User: The target is an ASCH domain-containing protein from the Rhizobium/Agrobacterium group, possibly a single domain of it. The site spans several strands and their neighbouring loops and helices.

Target sequence: MQNMIVADNHMASVENGTKTIAVRVGYCTVKPGPLEIRSASGCWPTTPVHVVSVQRKSISALSSDELSQSGFSNVNTLVKQLQPAHPCLSTDSDVTVINWKVAS

Starting minibinder, 77 residues: GLSDEEYFKLLEKEVKKYKKEIKKLKKQGLSNKEIANILIKKVRKNNPALMTALTLDGDFFPQSIEDIFVGIIKKLQ

What kind of evidence is there?

Advisor: Every structure and outcome here is computed, and none is measured. Each variant is built on the running best and compared with it.

User: What does binder Asp4 to Glu do, in helix 1?

Advisor: The start has no reliable placement on the target, so Asp4 has no assignable contacts. Predicted binding is weaker with Glu. This variant cannot be placed either, leaving the cause unclear, and Asp4 stays.

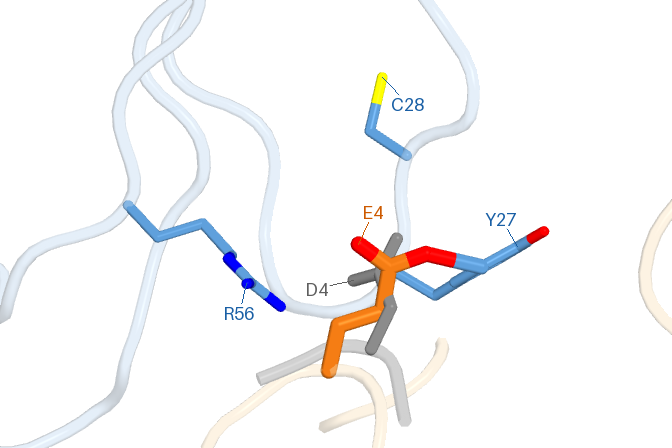
Asp4 to Glu near target Tyr27, Cys28 and Arg56, with the old side chain gray, the new one orange and target residues blue. These views use one predicted model apiece and draw its polar contacts as dashes; the discussion ignores those that don't recur across predictions.

User: And Asp59 to Asn, in a loop, with Asp67 to Gln, in helix 4?

Advisor: Neither aspartate has a known partner. The pair is predicted to strengthen binding and becomes the running best. Asn59 rests against target Arg24 and Val25, hydrogen bonding to the Val25 backbone. Gln67 hydrogen bonds to the backbone of target Asp8 and contacts Asp8, Ala40 and Ser41. Neutral amides may suit these backbone groups, especially beside acidic Asp8, but neither substitution can be credited alone.

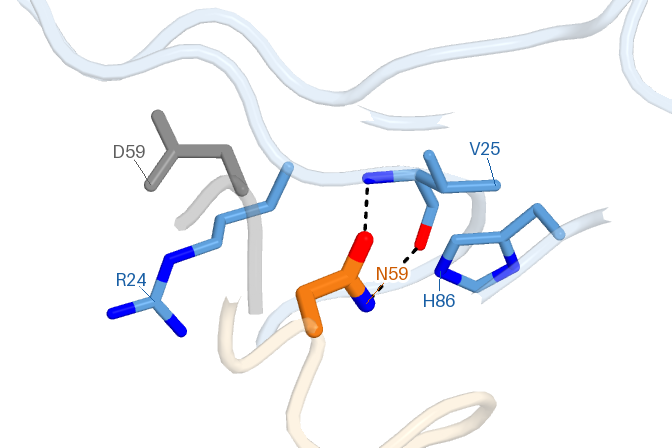
Asp59 to Asn, with target Arg24, Val25 and His86.

User: What about Ile68 to Phe?

Advisor: Ile68, in helix 4, sits against target Ala40. The modelled interaction gets much weaker, with no dependable bound arrangement. The aromatic ring is probably too bulky for this spot.

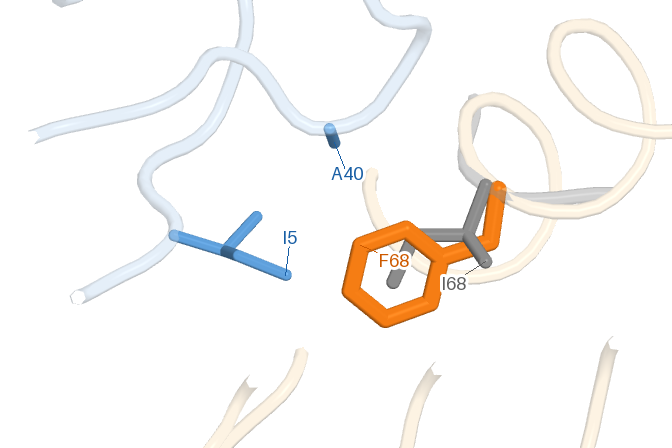
Ile68 to Phe, with target Ile5 and Ala40.

User: How does Gly71 to Ser fare?

Advisor: Gly71, further along helix 4, grazes target Ser41. Predicted affinity is far lower, and the binder's position becomes uncertain. Having no side chain here may let the helix approach the target loop closely.

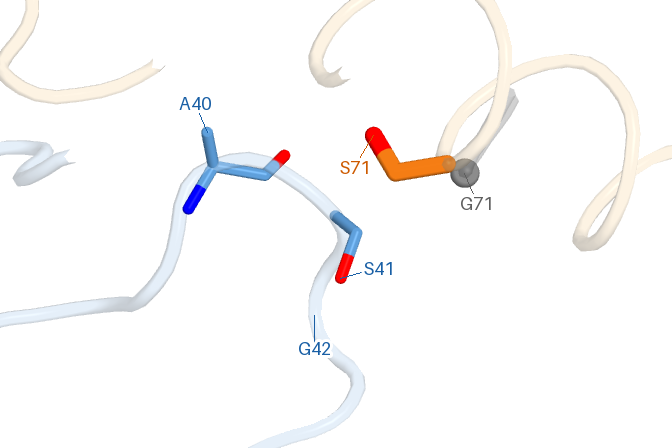
Gly71 to Ser, beside target Ala40, Ser41 and Gly42.

User: What happens with Glu5 to Asn?

Advisor: Glu5, in helix 1, lies against target Asn3 and hydrogen bonds to it through both backbone and side chain. This variant is much less likely to bind, by the model, and has no clear docking. The shorter, neutral side chain may not reproduce glutamate's polar contact.

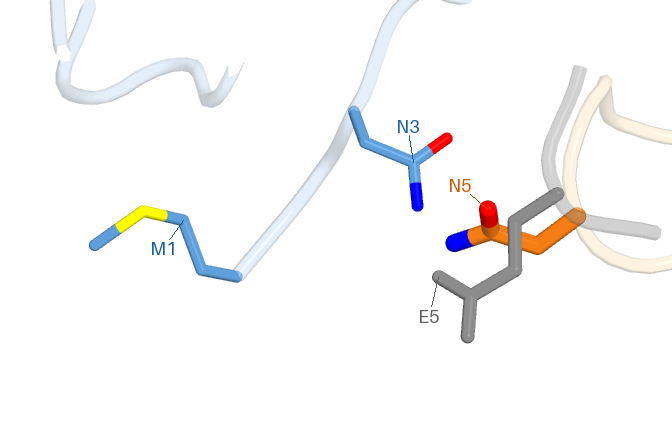
Glu5 to Asn, with target Met1 and Asn3.

User: And Asp4 to Thr?

Advisor: In the running best, Asp4 contacts target Met4 and Ile5, hydrogen bonds to the Ile5 backbone and forms a salt bridge with Arg24. Thr is predicted to weaken binding greatly, and no trustworthy complex emerges. It has no charge to pair with arginine, which probably contributes.

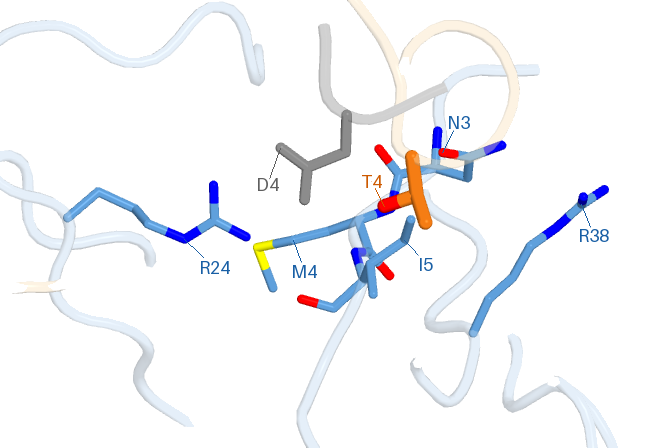
Asp4 to Thr, with target Met4, Ile5 and Arg24.

User: What about Leu56 to Arg together with Phe60 to Ile?

Advisor: Leu56, in helix 3, leans on target His86, and the loop residue Phe60 on target Ile5. Predicted binding is much weaker, without a settled placement. Arginine could put charge into a packed spot, and isoleucine offers less surface than the ring, but their effects cannot be separated.

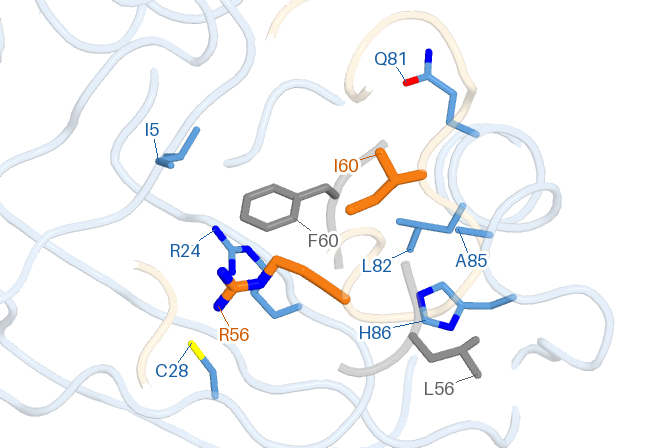
Leu56 to Arg and Phe60 to Ile, with target residues including Ile5, Arg24 and His86.

User: How about Ser3 to Tyr?

Advisor: Ser3, in the binder's opening loop, only brushes target Thr29. The modelled interaction gets far weaker and loses its defined geometry. So light a contact does not explain this, though a large ring might crowd the target.

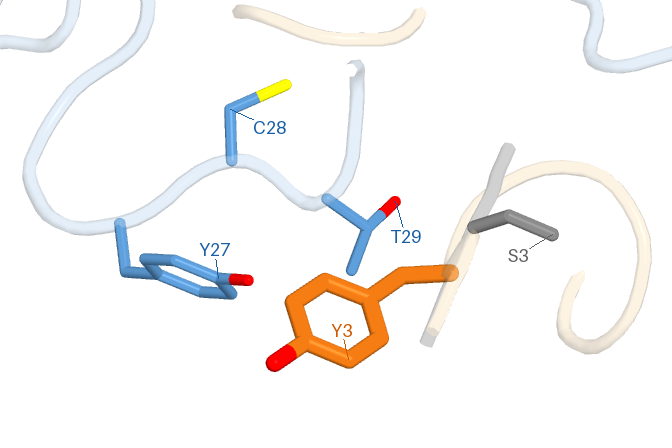
Ser3 to Tyr, near target Tyr27, Cys28 and Thr29.

User: And Gly1 to Ser?

Advisor: Gly1 also just brushes target Thr29. Predicted affinity is higher, so Ser1 joins the running best. It lies against target Tyr27, suggesting that a small side chain supplies contact surface that glycine lacks.

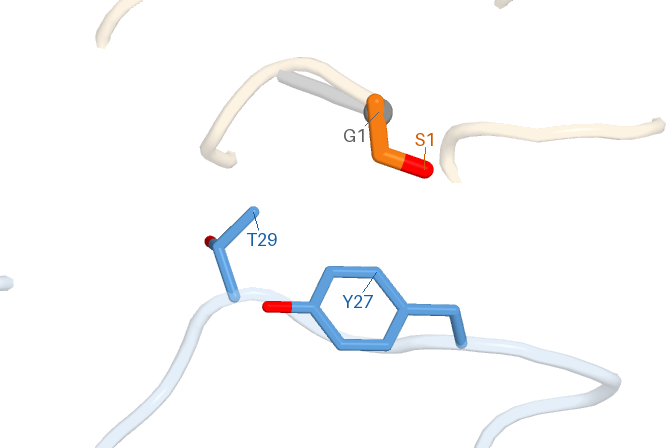
Gly1 to Ser, with target Tyr27 and Thr29.

User: What does Asn59 to Met do?

Advisor: Asn59 contacts target Arg24 and Val25 and bonds to the Val25 backbone. The substitution is predicted to weaken binding sharply, leaving no reliable docking. Methionine is longer and cannot replace the amide's hydrogen bond, a likely cause.

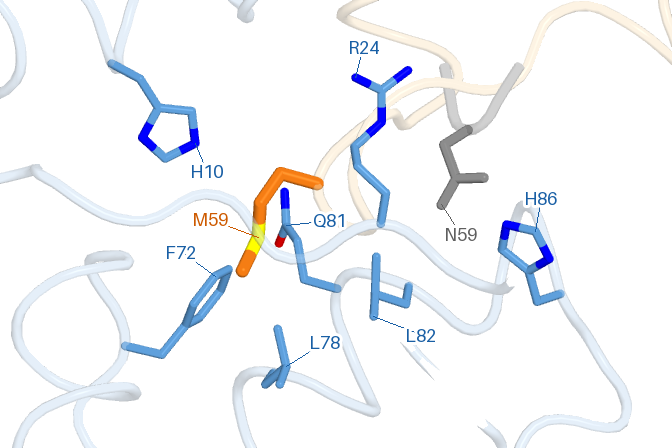
Asn59 to Met, with target residues including Arg24, Leu82 and His86.

User: What about Gly58 to Ala with Gln67 to Glu?

Advisor: Gly58, in helix 3, grazes target Arg24, while Gln67 meets target Asp8, Ala40 and Ser41. By the model, this variant is far less likely to bind. Ala58 lightly touches target Phe72 and Leu82. Glu67 keeps glutamine's contacts, backbone hydrogen bond included, but puts negative charge beside Asp8. Repulsion is plausible, although the added methyl at 58 may also matter.

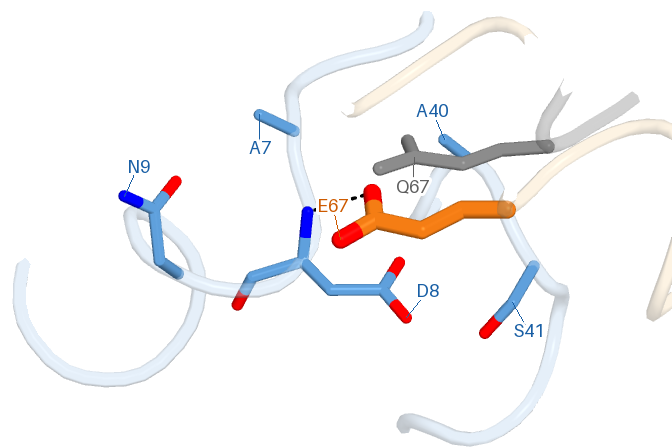
Gln67 to Glu, with target Asp8, Ala40 and Ser41.

User: And Ile68 to Trp?

Advisor: Ile68 still rests on target Ala40. Predicted binding is far weaker, and the complex is poorly defined. As with Phe, a large ring probably does not fit.

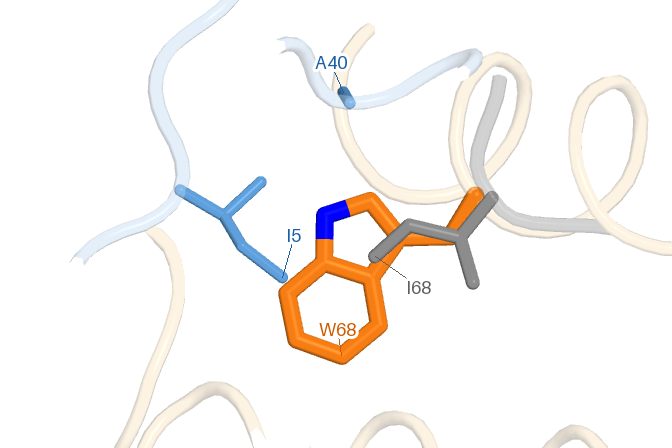
Ile68 to Trp, with target Ile5 and Ala40.

User: How does Gln67 to His fare?

Advisor: Gln67 bonds to the backbone of target Asp8, alongside Ala40 and Ser41. Predicted affinity is much lower, with no clear placement. Histidine can hydrogen bond, but its rigid ring may not reach where the flexible amide does.

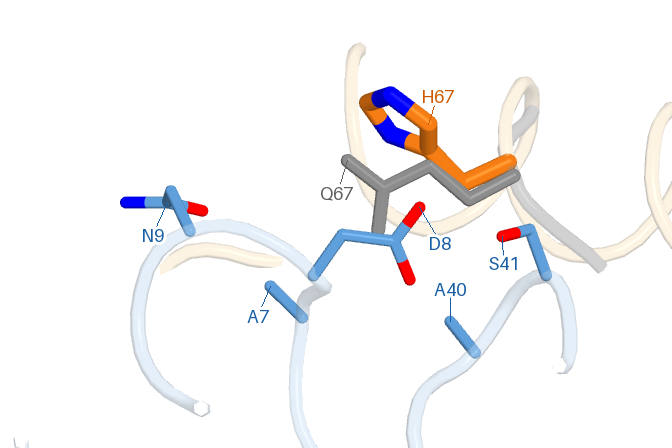
Gln67 to His, with target Asp8, Ala40 and Ser41.

User: What about Ser1 to Gln plus Glu5 to Phe?

Advisor: Ser1 touches target Tyr27, and Glu5 hydrogen bonds to target Asn3. The modelled interaction gets much weaker, and new contacts cannot be assigned. Phenylalanine's side chain cannot make that bond, and glutamine may be too long, so either could be responsible.

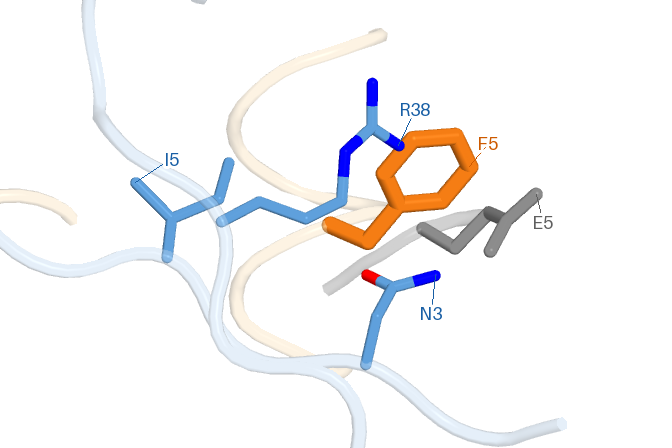
Glu5 to Phe, with target Asn3, Ile5 and Arg38.

User: And Asp4 to Glu with Glu5 to Asp?

Advisor: Asp4 engages target Met4, Ile5 and Arg24, and Glu5 engages target Asn3. The swap is predicted to weaken binding greatly, with no dependable complex. Charge is unchanged, so side-chain length appears to matter at one or both positions.

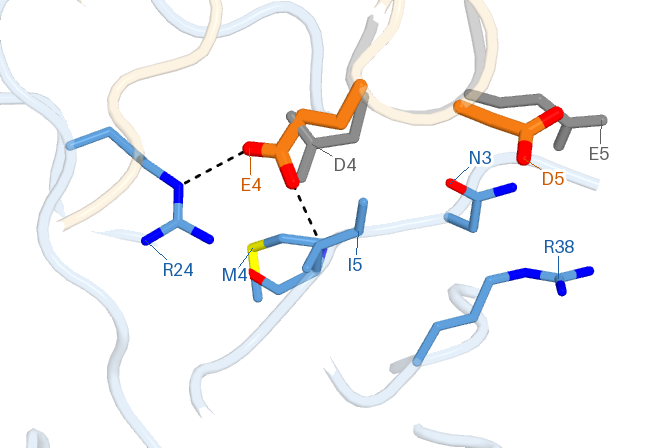
Asp4 to Glu and Glu5 to Asp, with target Asn3, Ile5, Arg24 and Arg38.

User: What does Ser64 to Val do?

Advisor: Ser64, in helix 4, skims target Ala7 and Ala40. Predicted binding is stronger, making this the running best. Val64 nestles against Ala7, whose methyl group probably suits a small hydrophobic partner better than a hydroxyl.

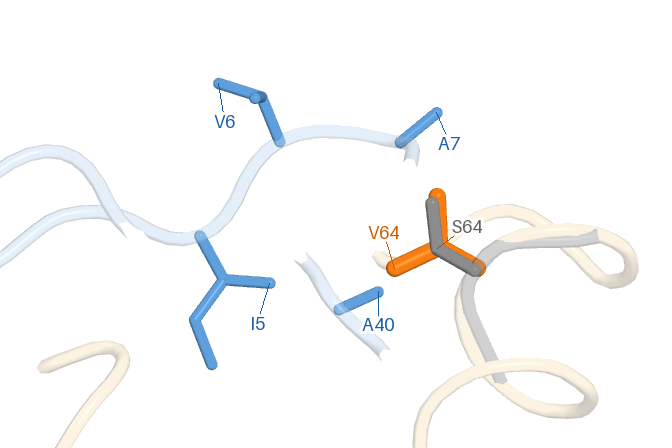
Ser64 to Val, with target Ile5, Ala7 and Ala40.

User: How about Asp4 to Gln with Ile68 to Ala?

Advisor: Asp4 retains its contacts with target Met4, Ile5 and Arg24, and Ile68 now touches target Ile5 as well as Ala40. Predicted affinity is far lower. Gln4 keeps the packing and backbone bond with Ile5 but loses Met4 and the salt bridge, while Ala68 hardly reaches Ala40. Binder Ser1 and Asn59 also lose their packing against target Tyr27 and Val25, respectively. Lost charge pairing and lost hydrophobic bulk may both contribute.

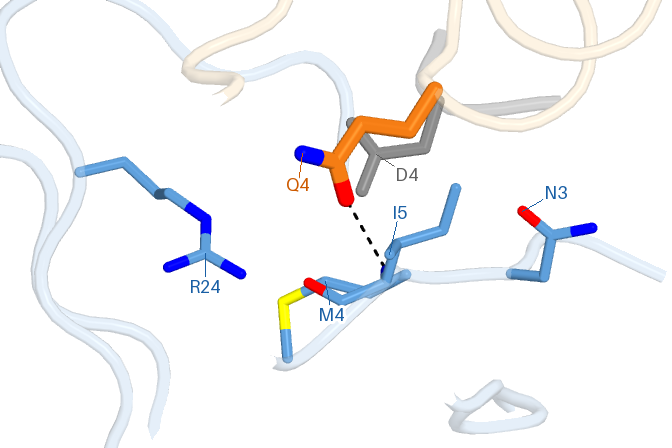
Asp4 to Gln, with target Met4, Ile5 and Arg24.

User: And Glu5 to Leu with Ile68 to Val?

Advisor: Glu5 bonds to target Asn3 and now also forms a salt bridge with target Arg38, while Ile68 spans target Ile5 and Ala40. The modelled interaction gets weaker. Leu5 touches Asn3 and bonds to it through its own backbone, but has no salt bridge. Val68 keeps only Ala40, and binder Phe61 no longer rests on target Gln81. Both substitutions preserve some packing, which may limit the damage.

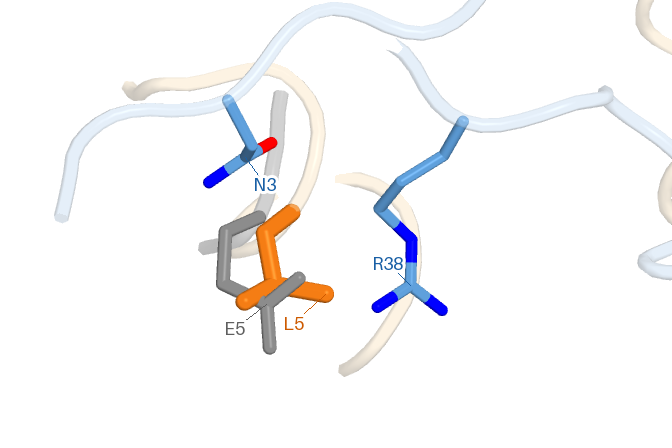
Glu5 to Leu, with target Asn3 and Arg38.

User: What about Leu2 to Phe?

Advisor: Leu2, in the opening loop, grazes target Thr29. Predicted binding is essentially unchanged. Phe2 makes the same faint contact, so this side chain probably contributes little, and Leu2 stays.

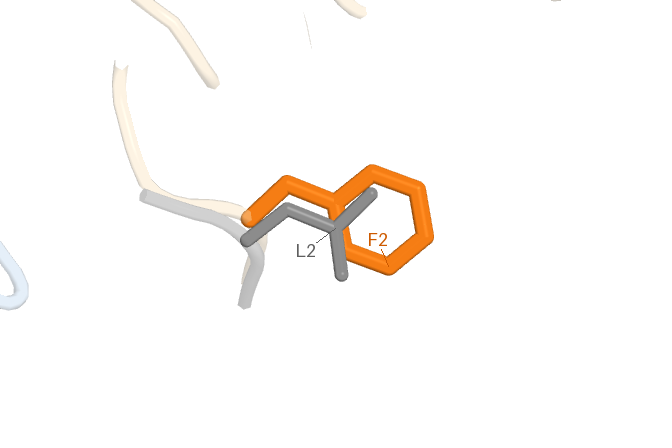
Leu2 to Phe, with no target residue near enough to draw.

User: Which design is best overall?

Advisor: It carries Gly1 to Ser, Asp59 to Asn, Ser64 to Val and Asp67 to Gln. Its predicted binding is far stronger than the start's, and its interface is modelled with confidence.

Final sequence: SLSDEEYFKLLEKEVKKYKKEIKKLKKQGLSNKEIANILIKKVRKNNPALMTALTLDGNFFPQVIEQIFVGIIKKLQ

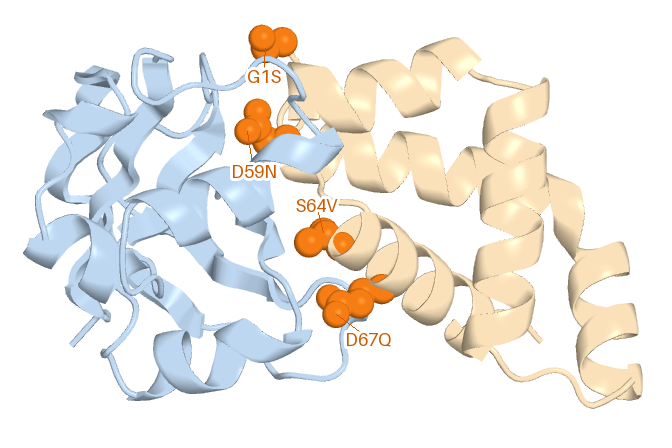
The final complex, with the target pale blue, the binder pale orange and side chains that differ from the start as orange spheres.

User: What does this target want from a binder?

Advisor: The predictions favor acids of particular lengths in helix 1: Asp4 for target Arg24 and the Ile5 backbone, and Glu5 for target Asn3 and Arg38. They favor neutral amides at binder positions 59 and 67, bonding to the backbones of target Val25 and Asp8.

Hydrophobic packing surrounds these polar contacts. Binder Phe8, Phe60 and Ile68 gather around target Ile5, Val64 covers target Ala7, and Phe61 meets target Gln81 and Leu82. The smaller Ser1 and Thr55 rest on target Tyr27 and Ala85. Phe8, Thr55 and Phe61 are never varied, so their importance is inferred from contacts alone.

The predictions argue against aromatic rings at binder positions 3, 67 and 68, Met at 59, Ser in place of Gly71, and replacing either Asp4 or Glu5. Less certainly, because the evidence comes from paired substitutions, they disfavor shrinking Ile68 or putting negative charge beside target Asp8.